# Designing an antibody Fv against an FTP domain-containing protein

The target was an FTP domain-containing protein from a Verrucomicrobiota bacterium.

Target sequence: MFTYRVMQCLLRPLCCAALLVGAYSAQASDIRQFSLKTTENLGRELYEQTQRAATLSEPQRRAKRAAMTALPQLEKHGYRFIVLNDPERKGYLVYALATTRDPRDVVIGLHYRVSVSADGKVERVDPLARSAGVISGNGSDLPRGTNRAGFYSTCMVSTRPTETFVYLTLLHNQPCAVATSDGTIWFIEKGKITKDGKASSAR

Starting Fv, numbered sequentially along each chain: VH: QVQLVESGGGLIQPGGSLRLSCAVSGFTFKRYPMTWVRQAPGKGLEWVSVIIFDLETRYADSVVGRFTISRDNSKNTLYLQMNSLRAEDTAVYYCASSEYGPEIKGPLHYWGQGTLVTVSS VL: DIQMTQSPSTLSASVGDRVTITCRASQSVSNELAWYQQKPGKAPKLLIYDATSLQSGVPSRFSGSGSGTEFTLTISSLQPDDFATYYCQQYKLNTQFTFGQGTKVDIK

The predicted pose of the binder on its target:
């Protein structure tokens, strides 16, 4: 399992020292950010659509096609596509949610969110993690004597958790702790985000 | 500033039980992984256990099944319940913590003074 | 489990000497390695973290190098305060965070 360290070391080939400085500088929001309430709502909508497939309207199908064309070539393990209304403007959010063959796996990344205008034009592509990351559902990659009641990860693309963490807590019925790029620690349980304070600076 | 103070050590017979406590002050206890490290007399350091939030616990092979790490966030106190004690469990037990939030890794920035557990017939 | 092997187990040195202590991991730990100093009857003190980063308040005569499986702690000019036992520790994610067996630095 390399979720935290892989994300800190591999996403910026310039050097790991620059990545460490960036993680604690309160500078790192690489993506569109939403309010905590909007983030909770989006994460819940993502979860609900994985439980019950939605019939897409004509504009939503067009937005999905546009998003798929704008995304980098995705891995063959498959992605689940979900289209939501953009909560801030006319248009759509198209999610490419990475999956594995084991539904017990907690897939931290690499997910994408594509903002698409009402007339089907891609406005931006937001990677929701800096690298792929999976926490194995069966624990086979963990040392003997490990007991797990939830999961934890960094979120180095933003200063607030992405909606994908909200979605994962609902999908797996497990709480999580998330450390965002500004050093803030967030606790998420049953789709609700709580700000739990800041981590100490790593100076 | 930051203080870690262990207590609960003492002399116990093989097969007995003890509970160690570590009182913590000077930082937000519930956010940080807490670790037990032990050192047998005249020997090196041995990692024993870690607790990460209330989400994960992890144990060395030498203690798994016998020791239980826990925390009480309302009292800023870390515990180590030690059951089925053996002579080889004789050591000074340290609690320790890093400065980082949900990371479970070393480095261990803060250490207590240690509490001695002696398991002898 | 990742085994950490330090060498030498003991060394004798004089004030002013350059001292080098090596730590070898049985499998790669990337840069996830720390060095500690411990004096008799005291808790360990962190010196170096993430293989090469000097902890705040530690004298600049201490330095760390290496990555992967082989790591070195160097004291460029040994001082009287430096006679102690030194430990490496790996903290690779999803492992047991094992220590090396220690290296005692004695006065010659």

All structures and outcomes here are computed predictions, and none has been tested experimentally.

## In and around CDR-H2

Round 1 made the heavy-chain edit R58I, replacing an arginine that rested against target Pro143. Relative to the parent sequence, the best design so far, the predicted interaction was much weaker. No reliable pose emerged. Branched isoleucine may have lacked the reach to lie along the proline ring.

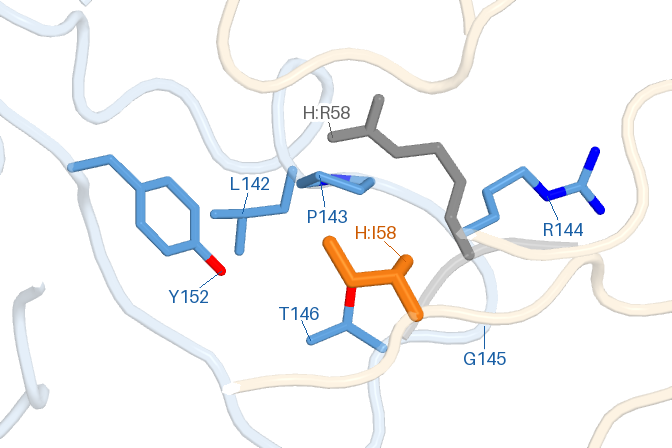
Heavy-chain R58I near target Pro143, with the old side chain gray, the new one orange and target residues blue. Dashes in these pictures mark polar contacts in a single prediction; the text counts only contacts that most of the models share.

Round 2 combined heavy-chain E56N with light-chain E32V. Heavy-chain Glu56 touched target Thr146 and formed a salt bridge with target Arg148, while light-chain Glu32 had no stable contact. For predicted binding, the pair was very harmful. The variant could not be placed with confidence. Neutral asparagine cannot form a salt bridge, a plausible cause, although neither edit was tried alone.

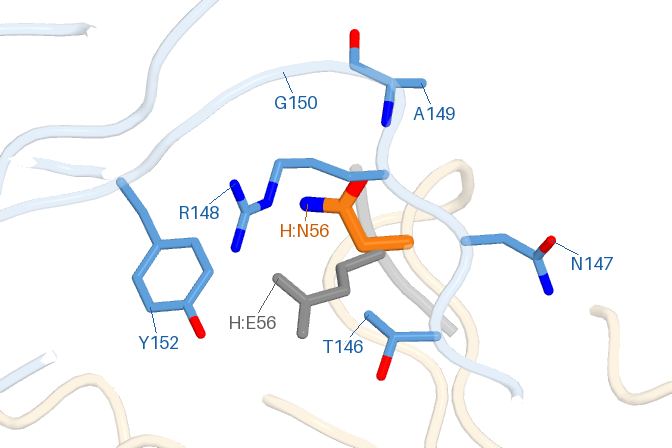
Heavy-chain E56N laid onto the parent pose, near target Thr146 and Arg148.

Round 3 introduced heavy-chain T57I, E99Q and Y100V. Thr57 hydrogen-bonded to target Asn147, partly backbone to backbone; Glu99 bonded through its backbone to target Ser200; and Tyr100 lay against target Ala202. Together the edits lowered predicted affinity, and the pose became uncertain. Losing the threonine hydroxyl or the aromatic ring could have mattered, but the effects could not be separated.

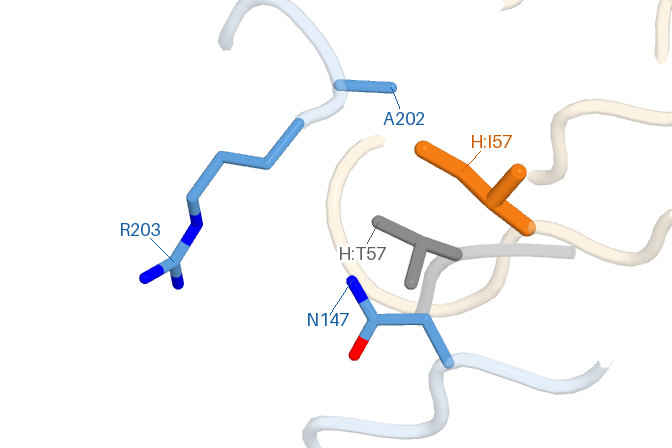
Heavy-chain T57I, with target Asn147, Ala202 and Arg203.

Round 4 returned to heavy-chain Arg58, the partner of target Pro143, with R58E. The predicted outcome was a large loss, with no dependable pose. Since neutral isoleucine had also fared badly, the negative charge was unlikely to be the whole explanation.

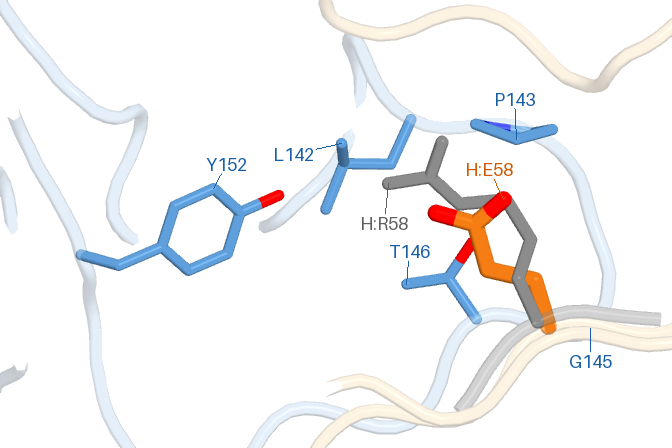
Heavy-chain R58E laid onto the parent pose, near target Leu142 and Pro143.

Round 5 tried heavy-chain F53E, at a phenylalanine nestled against target Ala177 and Ile185. According to the prediction, the variant bound far worse than the parent sequence. Its position on the target was unresolved. These nonpolar partners probably offered a carboxylate nothing in exchange for the water it would shed.

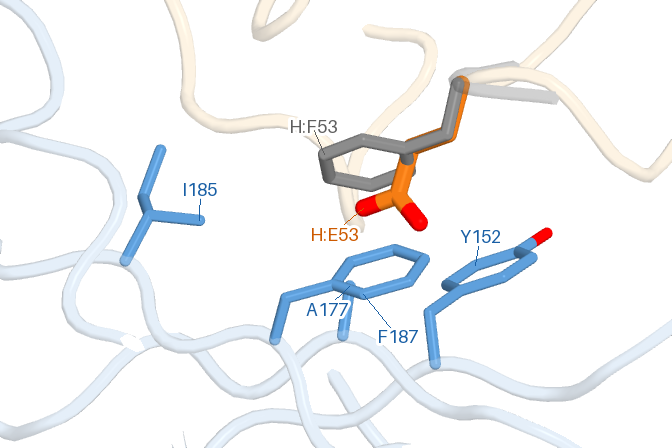
Heavy-chain F53E laid onto the parent pose, near target Tyr152, Ala177, Ile185 and Phe187.

In round 6, heavy-chain D54F replaced an aspartate that only grazed target Ala149. The edit was predicted to be strongly affinity-reducing, and no convincing complex formed. So faint a contact did not explain the result. Aspartate often stabilizes tight turns, and it may have helped to shape this loop.

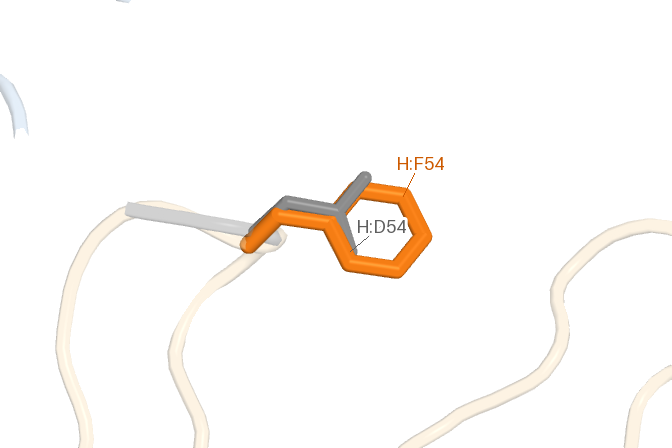
Heavy-chain D54F, with no target residue close enough to be drawn.

Round 7 put aspartate in place of the arginine beside target Pro143, through heavy-chain R58D. The modelled interaction was much weaker than that of the parent sequence, again without a reliable pose. Isoleucine, glutamate and aspartate all lack arginine's length and positive charge, so either property could have been important.

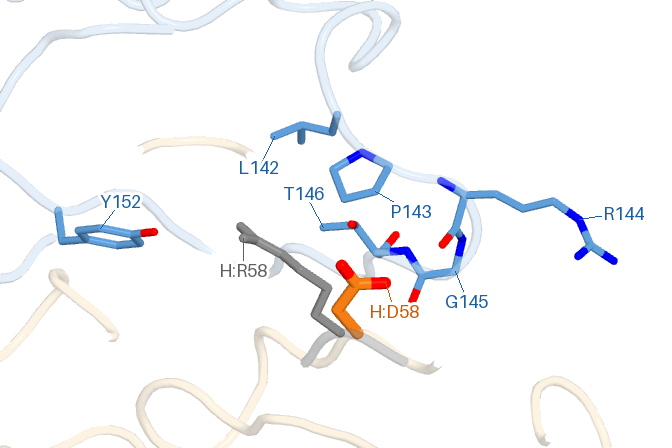
Heavy-chain R58D laid onto the parent pose, near target Pro143, Arg144 and Gly145.

Round 8 made heavy-chain I52F, where isoleucine sat against target Tyr152. For predicted binding, this was highly detrimental, and the pose was left in doubt. Aromatic rings can pair well, but this space may have been too tight for phenylalanine.

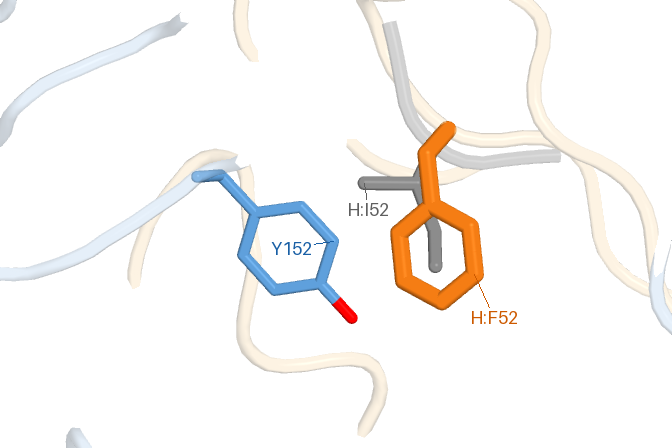
Heavy-chain I52F laid onto the parent pose, beside target Tyr152.

## The light-chain edge and the tip of CDR-H2

Round 9 tried light-chain E32W, at a CDR-L1 glutamate with no lasting target contact. The edit lowered predicted affinity. The tryptophan reached target Gln8, outside the main site, and the pose shifted. Heavy-chain Tyr59 gained a backbone hydrogen bond with target Gly145, but heavy-chain Pro102 left target Ile185 and light-chain Asn94 left target Leu142. The new contacts apparently did not repay those losses.

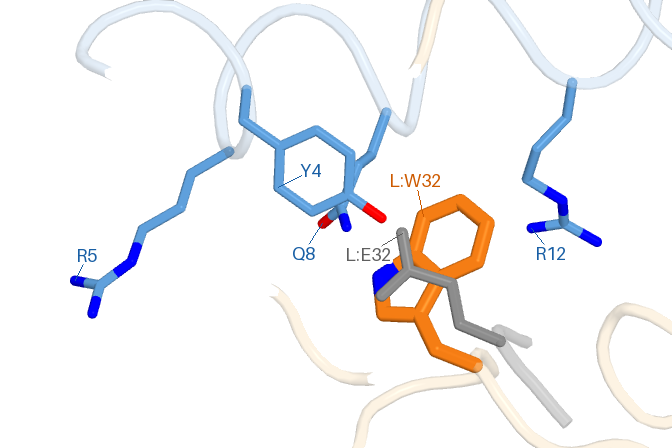
Light-chain E32W near target Tyr4, Arg5, Gln8 and Arg12.

Round 10 made heavy-chain L55D. The leucine fitted among target Gly150, Pro175, Cys176 and Phe187, and its backbone hydrogen-bonded to that of target Ala149. The predicted outcome was a severe loss, with no trustworthy pose. Aspartate probably left this hydrophobic hollow underfilled while bringing a charge into it. With all the variants so far set aside, the starting design remained the parent sequence.

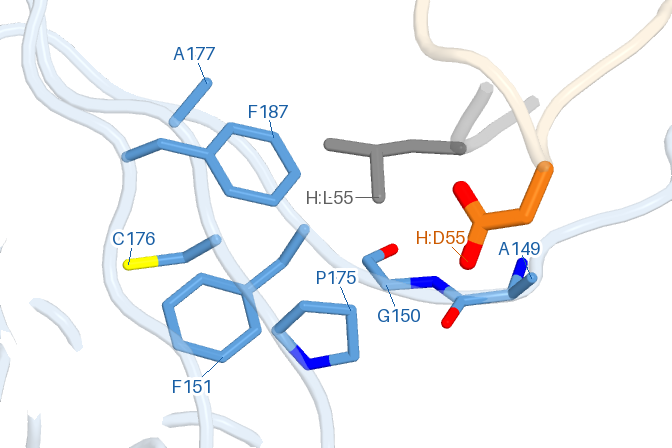
Heavy-chain L55D laid onto the parent pose, near target Gly150, Pro175, Cys176 and Phe187.

## CDR-H3 and CDR-H1

Round 11 paired heavy-chain E99Y and H109Q. Glu99 made backbone hydrogen bonds to target Ser200, and His109 had no consistent contact. According to the prediction, the variant bound better, and it became the parent sequence.

Tyr99 held no steady contact, and Gln109 merely brushed target Ala202, but the pose moved. In the heavy chain, Arg31 gained a hydrogen bond to the backbone of target Gly183, Glu56 packed against target Arg148, and Tyr59 paired its backbone with target Gly145, while Pro102 lost target Ile185. The benefit seemed indirect and could not be assigned to either edit.

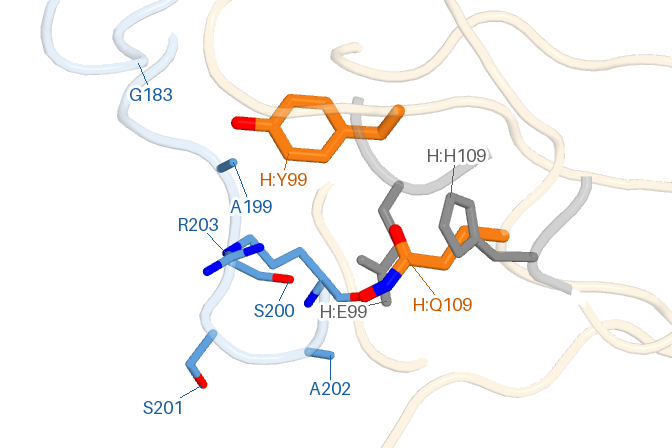
Heavy-chain E99Y and H109Q near target Ala199, Ser200, Ala202 and Arg203.

Round 12 made heavy-chain F29Y, at a CDR-H1 phenylalanine that did not regularly touch the target. The edit was predicted to be affinity-enhancing and was carried forward.

In a shifted pose, Tyr29 lay against target Ile185, Gly197 and Ala199. Heavy-chain Thr28 and Lys30 formed backbone hydrogen bonds with target Lys198 and Asp196, respectively. Heavy-chain Arg31 gave up target Gly183 and Ile185, and heavy-chain Phe53 also left Ile185. The added hydroxyl may have favored a more exposed ring, letting the loop align with the target strand.

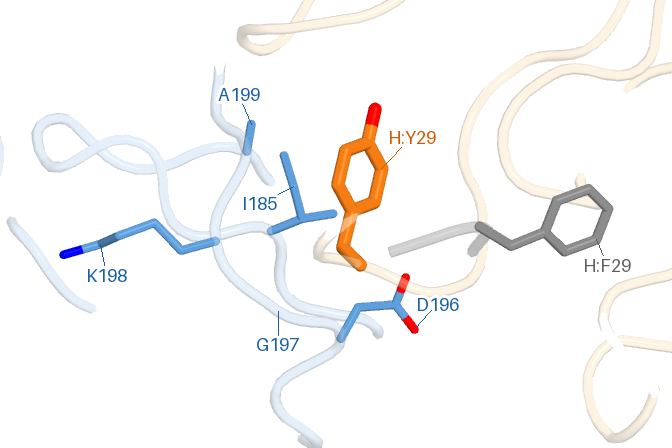
Heavy-chain F29Y, with the old binder laid onto the new pose, near target Ile185, Gly197 and Ala199.

Round 13 combined heavy-chain Y32P, G101N and I104F. By then Tyr32 had no stable contact, Gly101 skimmed target Ala199 and Ser200, and Ile104 leaned on target Tyr152. Relative to the parent sequence, the predicted interaction was stronger, and all three edits were kept.

Pro32 and Asn101 made no lasting contacts, whereas Phe104 spread across target Tyr152, Ser153 and Ala179. Heavy-chain Phe53 regained target Ile185, and heavy-chain Tyr99 and Tyr100 reached target Ala202 and Ala199, respectively. Heavy-chain Lys30 and Arg31 lost some contacts with target Asp196. Better packing or altered loop shapes could have been responsible, but no single edit could be credited.

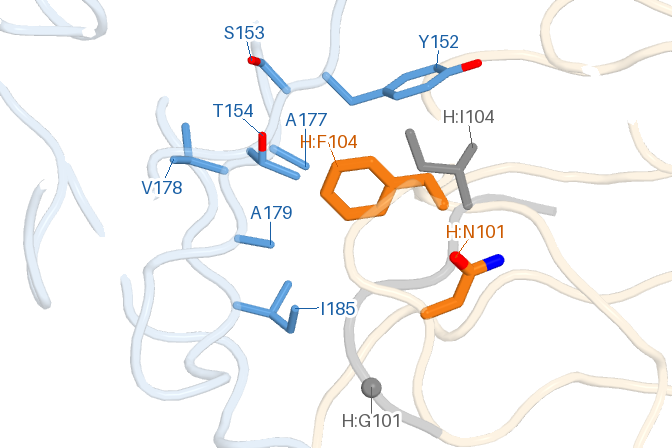
Heavy-chain I104F and G101N near target Tyr152, Ser153 and Ala179.

Round 14 made heavy-chain F104G, removing the ring that covered target Tyr152, Ser153 and Ala179. For predicted binding, the edit was beneficial, and it was retained.

Gly104 had no steady contact, but heavy-chain Phe53 now met target Tyr152, heavy-chain Pro102 met target Thr154, and light-chain Asn94 hydrogen-bonded to target Asp141. Extra room or backbone flexibility probably let these residues settle. Phe104 had thus been dispensable despite its broad contact.

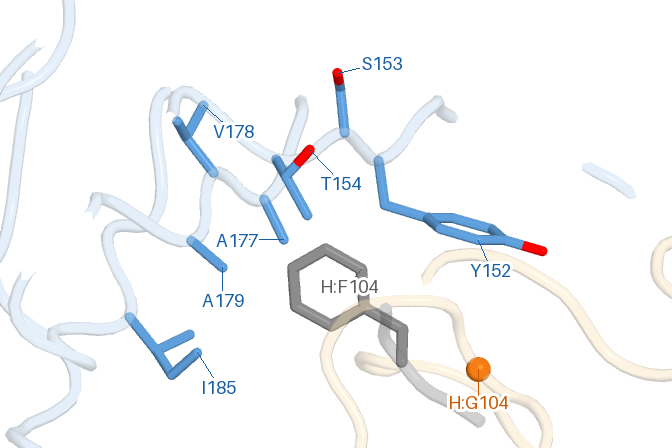
Heavy-chain F104G near target Tyr152, Thr154 and Ala179.

## What the target wants from a binder

The round 14 design was the best overall, with a confidently modelled interface and far better predicted binding than the start. It carried heavy-chain F29Y, Y32P, E99Y, G101N, I104G and H109Q, with the light chain unchanged.

Final sequence: VH: QVQLVESGGGLIQPGGSLRLSCAVSGFTYKRPPMTWVRQAPGKGLEWVSVIIFDLETRYADSVVGRFTISRDNSKNTLYLQMNSLRAEDTAVYYCASSYYNPEGKGPLQYWGQGTLVTVSS VL: DIQMTQSPSTLSASVGDRVTITCRASQSVSNELAWYQQKPGKAPKLLIYDATSLQSGVPSRFSGSGSGTEFTLTISSLQPDDFATYYCQQYKLNTQFTFGQGTKVDIK

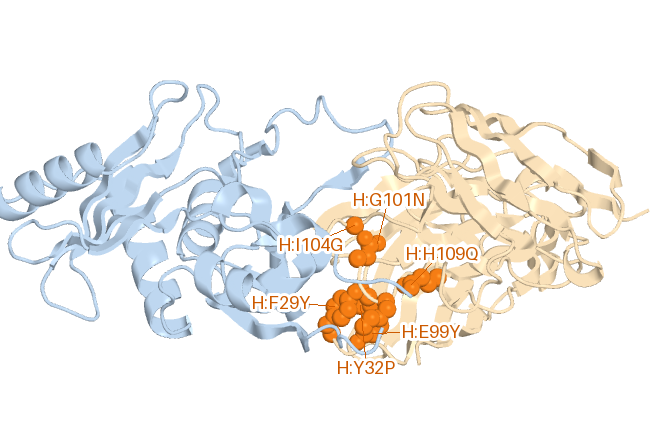
The final complex, with the target pale blue, the binder pale orange and side chains that differ from the start as orange spheres.

The predictions favored an intact heavy-chain CDR-H2. Its hydrophobic core was compact Ile52 against target Tyr152, aromatic Phe53 against target Tyr152 and Ala177, and Leu55 in the hollow by target Pro175 and Phe187. Around these, they favored keeping heavy-chain Asp54 and a long, positive Arg58 beside target Pro143. Acidic heavy-chain Glu56 opposite target Arg148 and polar Thr57 at target Asn147 also appeared worth keeping, though both were changed only in combinations.

In heavy-chain CDR-H1, the predictions favored Tyr29 against target Ile185, flanked by backbone pairing with target Asp196 and Lys198. Heavy-chain Arg31, never edited, supplied a salt bridge to that aspartate. In CDR-H3, they favored glycine over phenylalanine at heavy-chain position 104, with Tyr99 and Tyr100 lying along target Ala199.

They disfavored acids at heavy-chain positions 53, 55 and 58, isoleucine at 58, and bulky rings at heavy-chain 52 and 54 or light-chain 32. Throughout, the fit of the whole interface was a better guide to predicted binding than the contacts of the edited side chain alone.